Interviewer: The target is an SsgA family sporulation/cell division regulator from Nocardiopsis.

Target sequence: MVQNTPAQPITHHIVGMLIGPPDTLVTLALSYDAADPYTASLVFPATEGHPDGVVWDIDRGTLAQGLTRPAGDGDVRVAPHTRHGRNPRASRGIALDFFGPGQFARMVLNQTDLTRFLADTYEAVPSGTEPTRLDVDDTIARLLGAA

Starting minibinder: MKRRREFEEAFRYLRSNLDPDKEENVSPEEAEAFYRRMLELLENYLENYSDPERGKEALRELLEYAKDNRRFIGEPHFFVFLKFVRRALEAELR

Here is the predicted structure of the unmutated complex.
Amino acid sequence: MVQNTPAQPITHHIVGMLIGPPDTLVTLALSYDAADPYTASLVFPATEGHPDGVVWDIDRGTLAQGLTRPAGDGDVRVAPHTRHGRNPRASRGIALDFFGPGQFARMVLNQTDLTRFLADTYEAVPSGTEPTRLDVDDTIARLLGAA
Amino acid sequence: MKRRREFEEAFRYLRSNLDPDKEENVSPEEAEAFYRRMLELLENYLENYSDPERGKEALRELLEYAKDNRRFIGEPHFFVFLKFVRRALEAELR
Repeated sequence: MVQNTPAQPITHHIVGMLIGPPDTLVTLALSYDAADPYTASLVFPATEGHPDGVVWDIDRGTLAQGLTRPAGDGDVRVAPHTRHGRNPRASRGIALDFFGPGQFARMVLNQTDLTRFLADTYEAVPSGTEPTRLDVDDTIARLLGAA
Repeated sequence: MKRRREFEEAFRYLRSNLDPDKEENVSPEEAEAFYRRMLELLENYLENYSDPERGKEALRELLEYAKDNRRFIGEPHFFVFLKFVRRALEAELR
């Protein structure tokens, strides 16, 4: 039996820019639980429009791919974002586009923050080892118990 | 229906990850048929979830079908879909 310290999700609190008129700084959490090894979560705090907050789940691999090239995952698209192609001092950003029913939002996150978060998750659960933490039949059984 | 709204997010995730181009040997017709059957199973669940036994059996049928056909979305996306389903089930209990 492999005995781990009580499992805690990997959580990084970061700041992003919600694009709009006006652009707004937003704090959010990036969360990863080794018990759900394929899933990274973007956790947004409560606002007037979303009093319980918002959680977006995304495939970890898709999030990682989006750091270098456009990638999509359900209602979330991830891609490199550069405000000016010739500005060498522009922060390297990653655009996250969220497509809700009747809604669209874009947030720009710092590439270094996402890279550090993903590095921690891959240190904990290396790429390709995710299946070793899963039991499909057990997962379904737990869902049926919640029904 | 409240339960339907909770599952809409899960099924949007499922639909968006039907990607025949990522799985070279999956035809668009087969992927569409898979999704259509999933929608039928969801409707059956939504019609029956008020009865605990019938609801549980309908949910089992939906989840087992998704498991048996997860090649149409791939194993990573299948588990994320299951997380959306878990959240949909838990939202009613809040």

Designer: All structures and binding effects here are predicted by computation, with none measured in a laboratory.

Interviewer: The first trial changes the binder with L39K/G74E. What happens?

Designer: Predicted binding is improved, and this becomes the template, the best design so far and the basis for the next trial. Neither position, in helix 2 and a loop respectively, steadily touches the target before or after. Binder V80 gains contact with target Y38, while binder K83 loses its salt bridge to target D57. The contacts don't explain the gain.

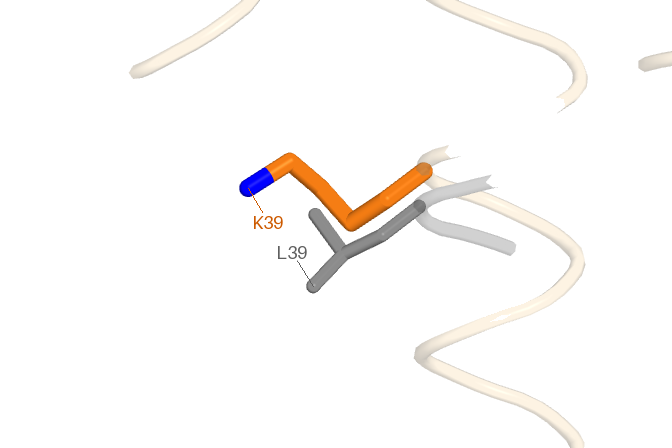
L39K, with no target residue near enough to draw; close-ups show old side chains in gray, new ones in orange and target residues in blue. The close-ups each come from a single predicted structure, whose polar contacts are dashed; the text goes by what most predictions agree on, which may be fewer bonds.

Interviewer: What about V80K/R94T?

Designer: Predicted affinity is much lower, with no reliable binding arrangement. V80, in helix 4, nestles against target Y38, T39 and D59, whereas R94 has no lasting contact. A long, charged lysine probably fits poorly in the valine's place, even with an aspartate nearby.

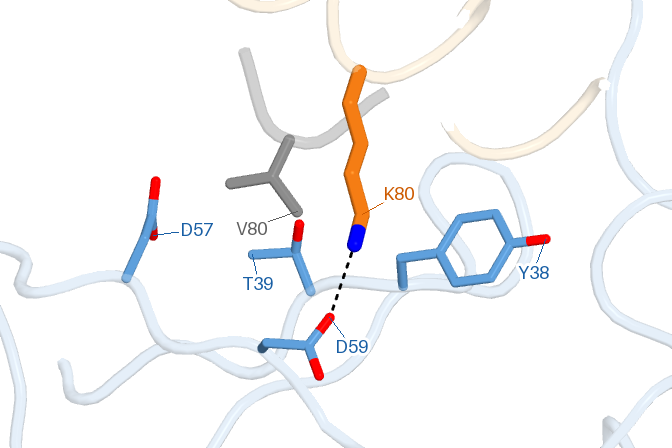
V80K with target Y38, T39, D57 and D59.

Interviewer: And K56E/R70L/R94A?

Designer: These are predicted to destabilize the complex severely, leaving its geometry uncertain. In helix 3, K56 rests on target L144 and R70 on target V136. Both swaps shorten a side chain, and all three remove positive charge, which may matter against this acidic target.

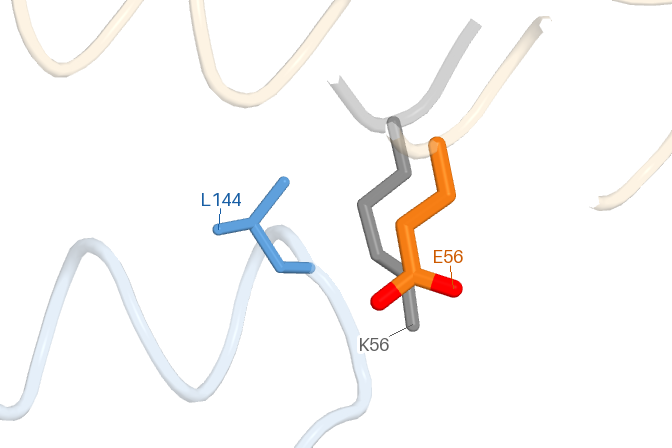
K56E with target L144.

Interviewer: How does V80D/F84H fare?

Designer: Predicted binding is reduced. The aspartate only grazes target T39, giving up the valine's contacts with target Y38 and D59. The histidine, also in helix 4, loses the phenylalanine's contact with target D57. Binder E75 and F79 leave target Y38 too. As with lysine, charge at position 80 seems a poor substitute for compact hydrophobic packing.

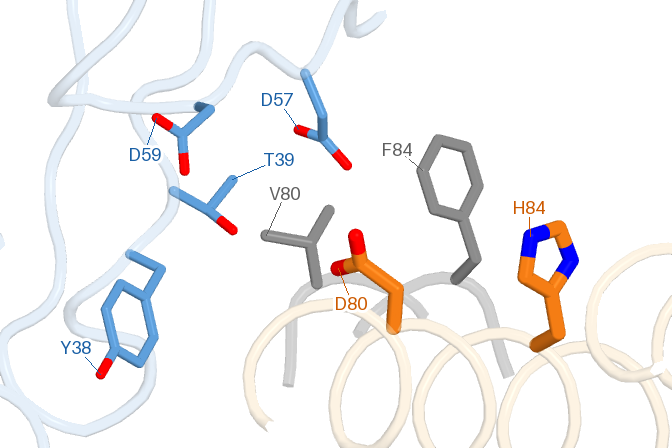
V80D/F84H with target Y38, T39, D57 and D59.

Interviewer: What does R70K/F79Y do?

Designer: The pair is predicted to strengthen binding, and both swaps enter the template. K70 gives up the arginine's contact with target V136. Y79, in helix 4, keeps the ring's packing against target Y38, L134 and V136, reaches T139, and hydrogen-bonds to the V136 backbone. Adding a hydroxyl while preserving the ring plausibly explains the gain, though that swap isn't tested alone.

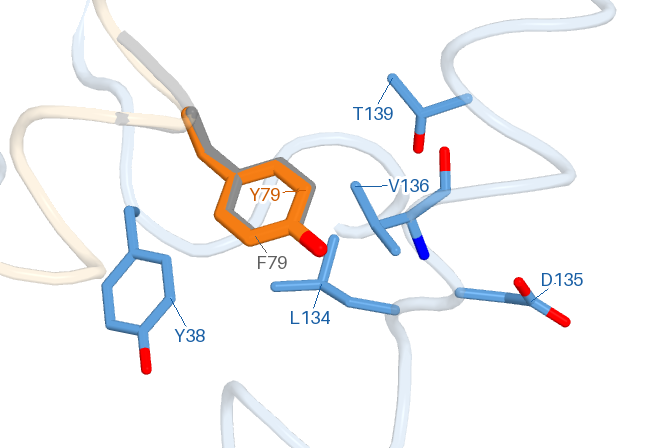
F79Y with target Y38, L134, V136 and T139.

Interviewer: Next is E75Q/L82F/F84M, all in helix 4.

Designer: Predicted affinity falls sharply. Q75 only brushes target Y38, where the glutamate sat firmly. Position 82 trades target L143 for T139 and I140, and M84 loses target D57. The binder shifts, gaining contacts around target V136 but losing those of its R12 with target P101 and its K56 with target L144. The bulkier ring at 82 may force that move.

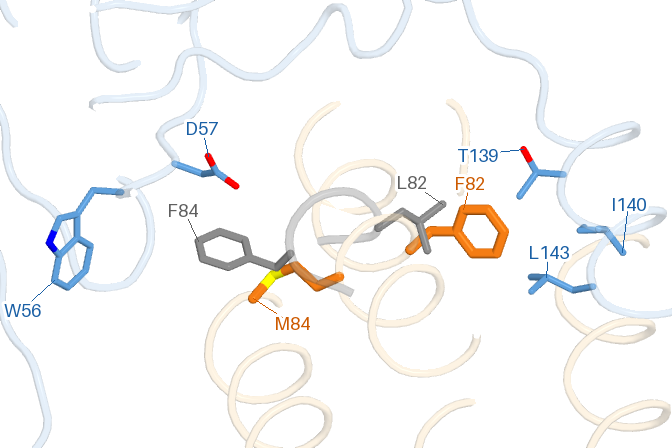
L82F/F84M with target D57, T139, I140 and L143.

Interviewer: What comes of H77Y/L89H?

Designer: Predicted binding is greatly reduced, and no dependable placement emerges. Both sit in helix 4, H77 against target D59 and L89 against target L143. Tyrosine may crowd the first site, or polar histidine may spoil the leucine pairing at the second.

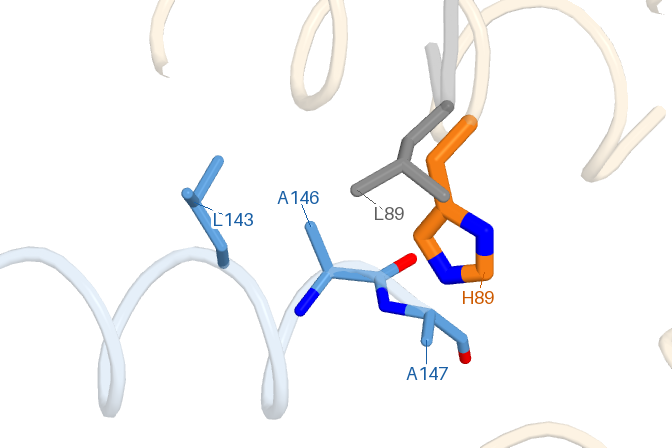
L89H, overlaid on the template's pose, with target L143, A146 and A147.

Interviewer: And Y13F/R60N/Y79E?

Designer: They are predicted to weaken binding drastically, with no clear bound position. In the template, Y13 of helix 1 touches target D73, and R60 of helix 3 lies on target L144. I suspect Y79E most, because it puts a charge where an aromatic ring meets target Y38, L134 and V136.

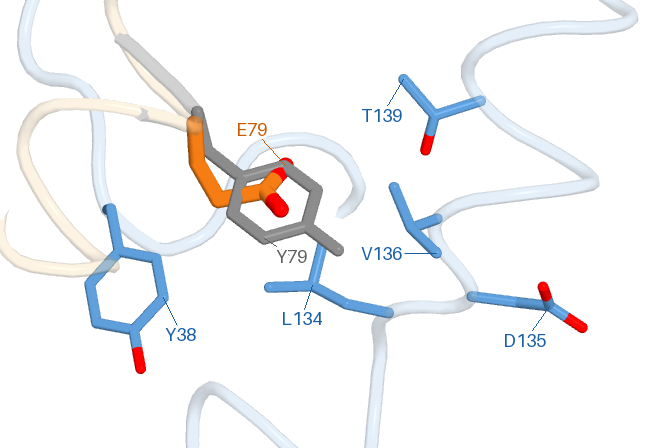
Y79E, overlaid on the template's pose, with target Y38, L134, V136 and T139.

Interviewer: What follows from K67N/F84K?

Designer: Predicted affinity is far lower. K67, in helix 3, lays its carbon chain on target V136 and I140 and forms a salt bridge with D137. The shorter, neutral asparagine retains only I140. K84 pairs with target D75 instead of resting on D57, but that new salt bridge apparently cannot cover the losses.

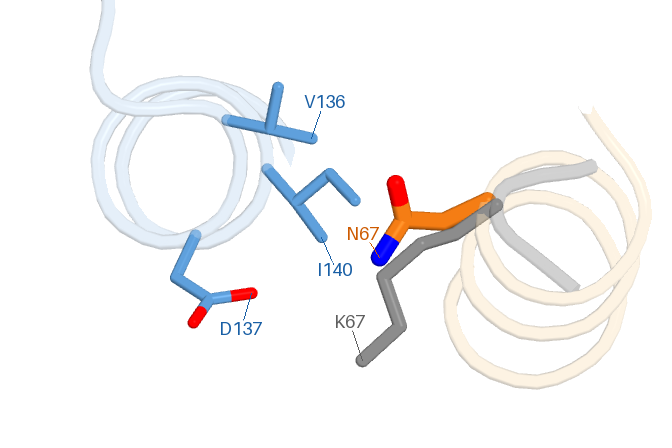
K67N with target V136, D137 and I140.

Interviewer: How about E75K/L82I?

Designer: This is predicted to destabilize the complex heavily, and the binder's placement becomes doubtful. E75 normally lies against target Y38, and L82 against target L143. One swap reverses a charge, and the other moves a branch next to the backbone, which helices tend to disfavor. Either could be responsible.

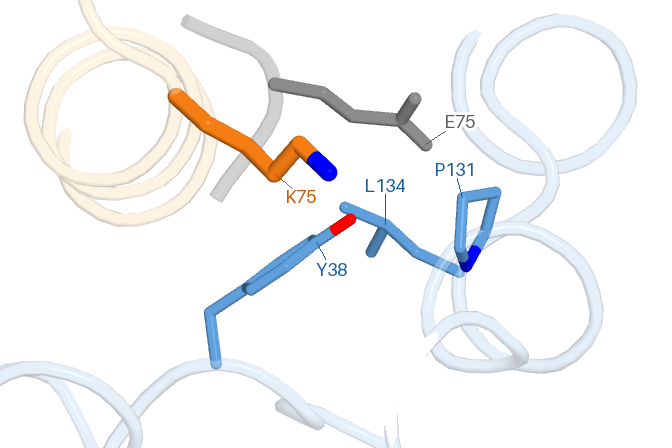
E75K with target Y38, P131 and L134.

Interviewer: What happens with F78Y/Y79T/V85L?

Designer: Predicted binding is reduced dramatically, without a credible docking arrangement. Along helix 4, F78 touches target V136, while V85 just skims target L143. Threonine at 79 keeps a hydroxyl but lacks the ring's reach and surface. Together with the glutamate variant, that suggests the ring matters.

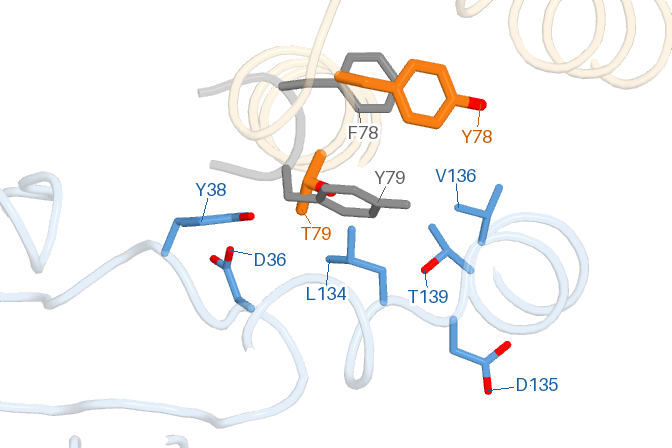
F78Y/Y79T with target Y38, L134, V136 and T139.

Interviewer: And L63V/R87L/L89M?

Designer: Predicted affinity drops steeply, and the bound geometry is unresolved. L63, in helix 3, spans target I140, L143 and L144, a patch valine may be too short to fill. Leucine at 87, in helix 4, cannot reproduce the arginine's salt bridge to target D57 or hydrogen bond to S41. L89M also alters a partner of target L143, so no single cause stands out.

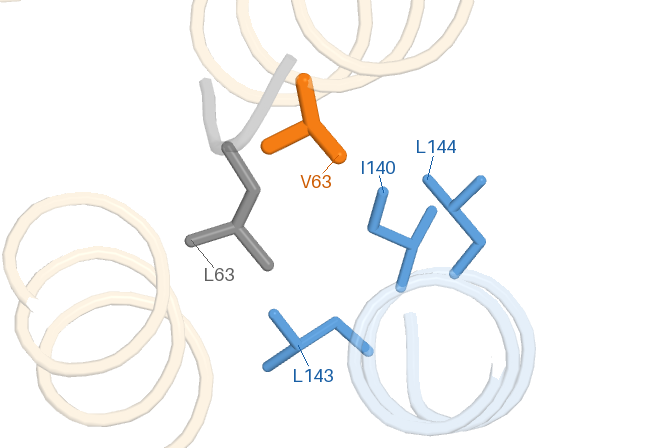
L63V with target I140, L143 and L144.

Interviewer: What does K2E/K83R bring?

Designer: Predicted binding is essentially unchanged, so the template stays. Position 2, in helix 1, loses a faint contact with target D52. R83, in helix 4, keeps the lysine's salt bridge to target D36, adds another to D57 and hydrogen-bonds to S41. However, binder Y79 loses its packing and hydrogen bond with target V136, so gains and losses may cancel.

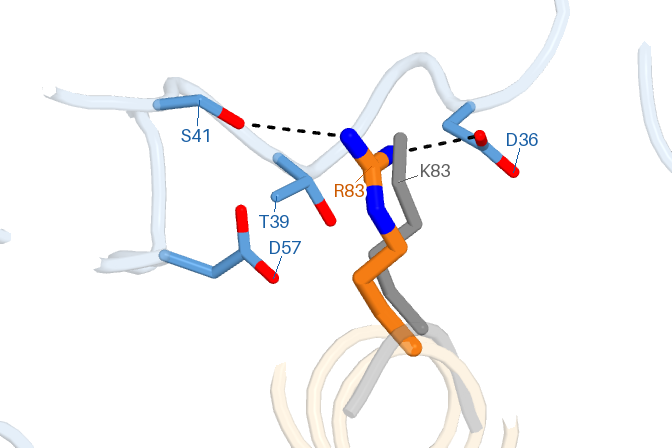
K83R with target D36, T39, S41 and D57.

Interviewer: What about R12H/Y13F/L82I?

Designer: The combination is predicted to weaken binding greatly, with no trustworthy model of the complex. R12, in helix 1, touches target P101 and forms a salt bridge with D75, which a shorter, mostly neutral histidine would struggle to keep. Y13F and L82I each recur from an earlier large loss, but always with other swaps.

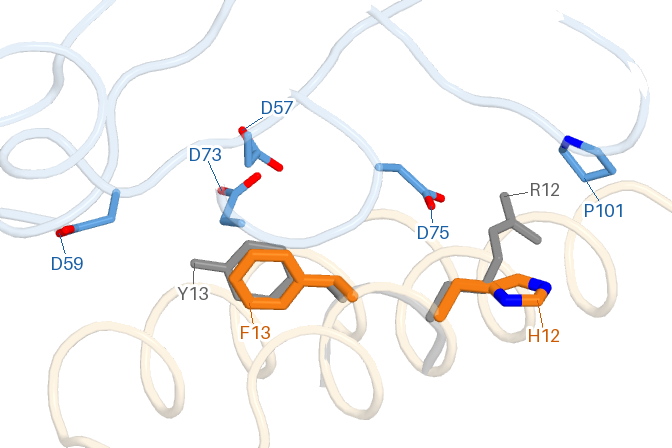
R12H/Y13F, overlaid on the template's pose, with target D73, D75 and P101.

Interviewer: And R60E/A66L/E92D?

Designer: Predicted affinity is higher, and all three join the template. E60 rests on target L144 as the arginine did, suggesting that this contact needs a carbon chain more than a positive charge. Positions 66, in helix 3, and 92, in helix 4, have no stable target contact before or after. Binder R87 actually loses target S41 and V55, so the contacts leave the gain unexplained.

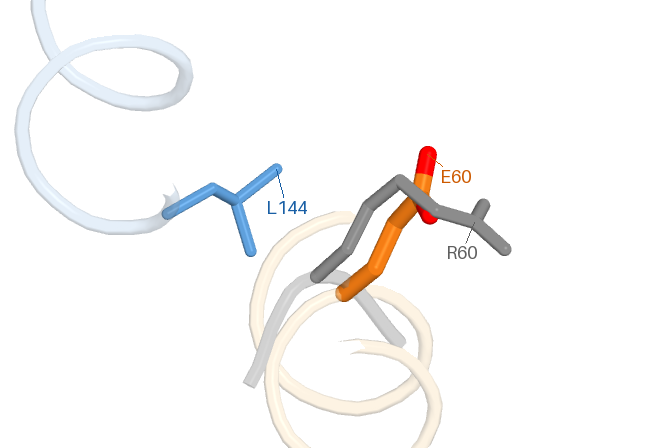
R60E with target L144.

Interviewer: How does L82W/F84M turn out?

Designer: Predicted binding is strongly reduced. W82 keeps target L143 and adds I140, while M84 loses target D57. The binder moves much as it did with L82F, again pulling away from target P101 and L144. A large ring at 82 may wedge it out of position, although both trials also contain F84M.

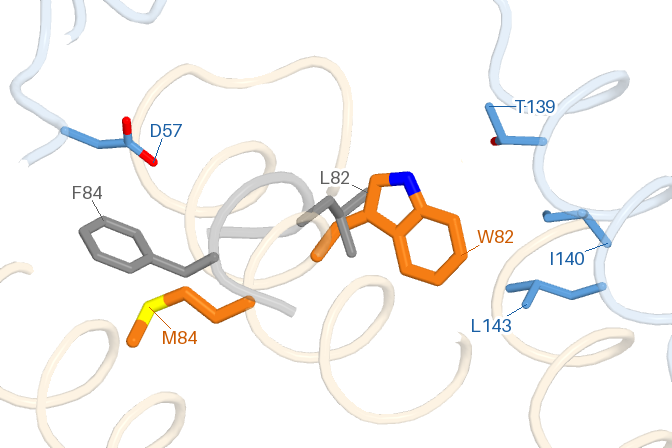
L82W/F84M with target D57, T139, I140 and L143.

Interviewer: What is the effect of R12D/K67F/P76L?

Designer: These swaps are predicted to destabilize the complex badly, leaving no convincing fit. Aspartate at 12 would face target D75 with a like charge, and phenylalanine at 67 cannot form the salt bridge to target D137. P76L replaces a rigid residue that meets target Y38 near the start of helix 4. Each could contribute.

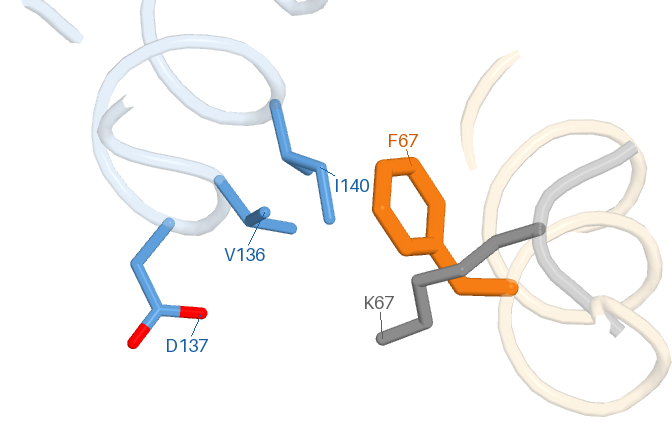
K67F with target V136, D137 and I140.

Interviewer: And M1S/K22Y/F84M?

Designer: Predicted binding is improved, and these swaps are kept. Loop positions 1 and 22 make no steady target contact in either form. M84 now rests on target D57, as the phenylalanine did. Binder R87 regains target V55, and binder R86 is no longer near the like charge of target R142. No swap can take sole credit, but methionine is tolerated here, which points toward the rings at 82 in the earlier losses.

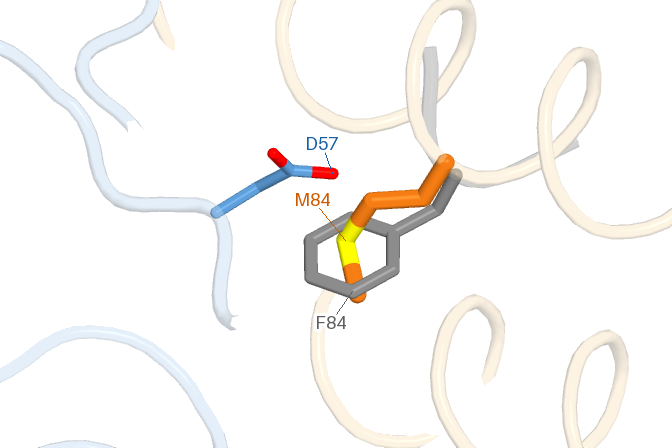
F84M with target D57.

Interviewer: Which design is best overall?

Designer: That one, carrying M1S/K22Y/L39K/R60E/A66L/R70K/G74E/F79Y/F84M/E92D. Its predicted affinity is much higher than the starting design's, and its interface is modelled with confidence.

Final sequence: SKRRREFEEAFRYLRSNLDPDYEENVSPEEAEAFYRRMKELLENYLENYSDPERGKEALEELLEYLKDNKRFIEEPHFYVFLKMVRRALEADLR

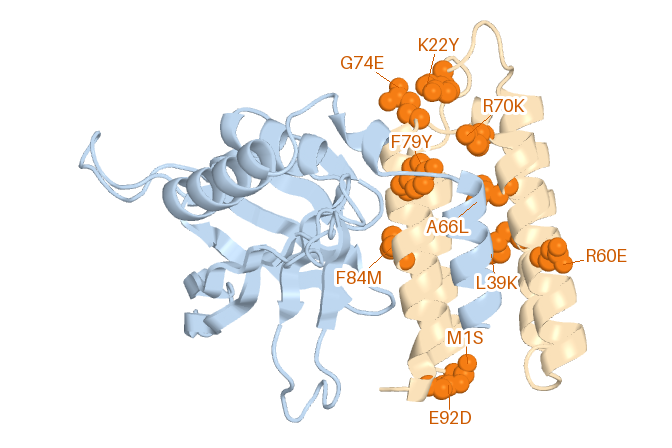
The final complex, with the target in pale blue, the binder in pale orange and side chains that differ from the start as orange spheres.

Interviewer: What does this target want from a binder?

Designer: The predictions favor hydrophobic cover from helices 3 and 4 over target V136, I140, L143 and L144, with binder leucines at 59, 63, 82 and 89 and phenylalanine at 78. Around target Y38, they favor a ring at binder 79, preferably tyrosine, compact valine at 80, and keeping E75 and P76. Binder 84 accepts methionine or phenylalanine.

The target's aspartates appear to suit long, positive binder side chains: K67 for D137, lysine or arginine at 83 for D36, and R87 for D57. Binder R12, beside target D75 and P101, also looks worth keeping.

The predictions argue against charge at binder 80, losing the ring at 79, changing leucine's shape at 82 and removing those positive charges. Since swaps come in groups, these are inferences about individual positions.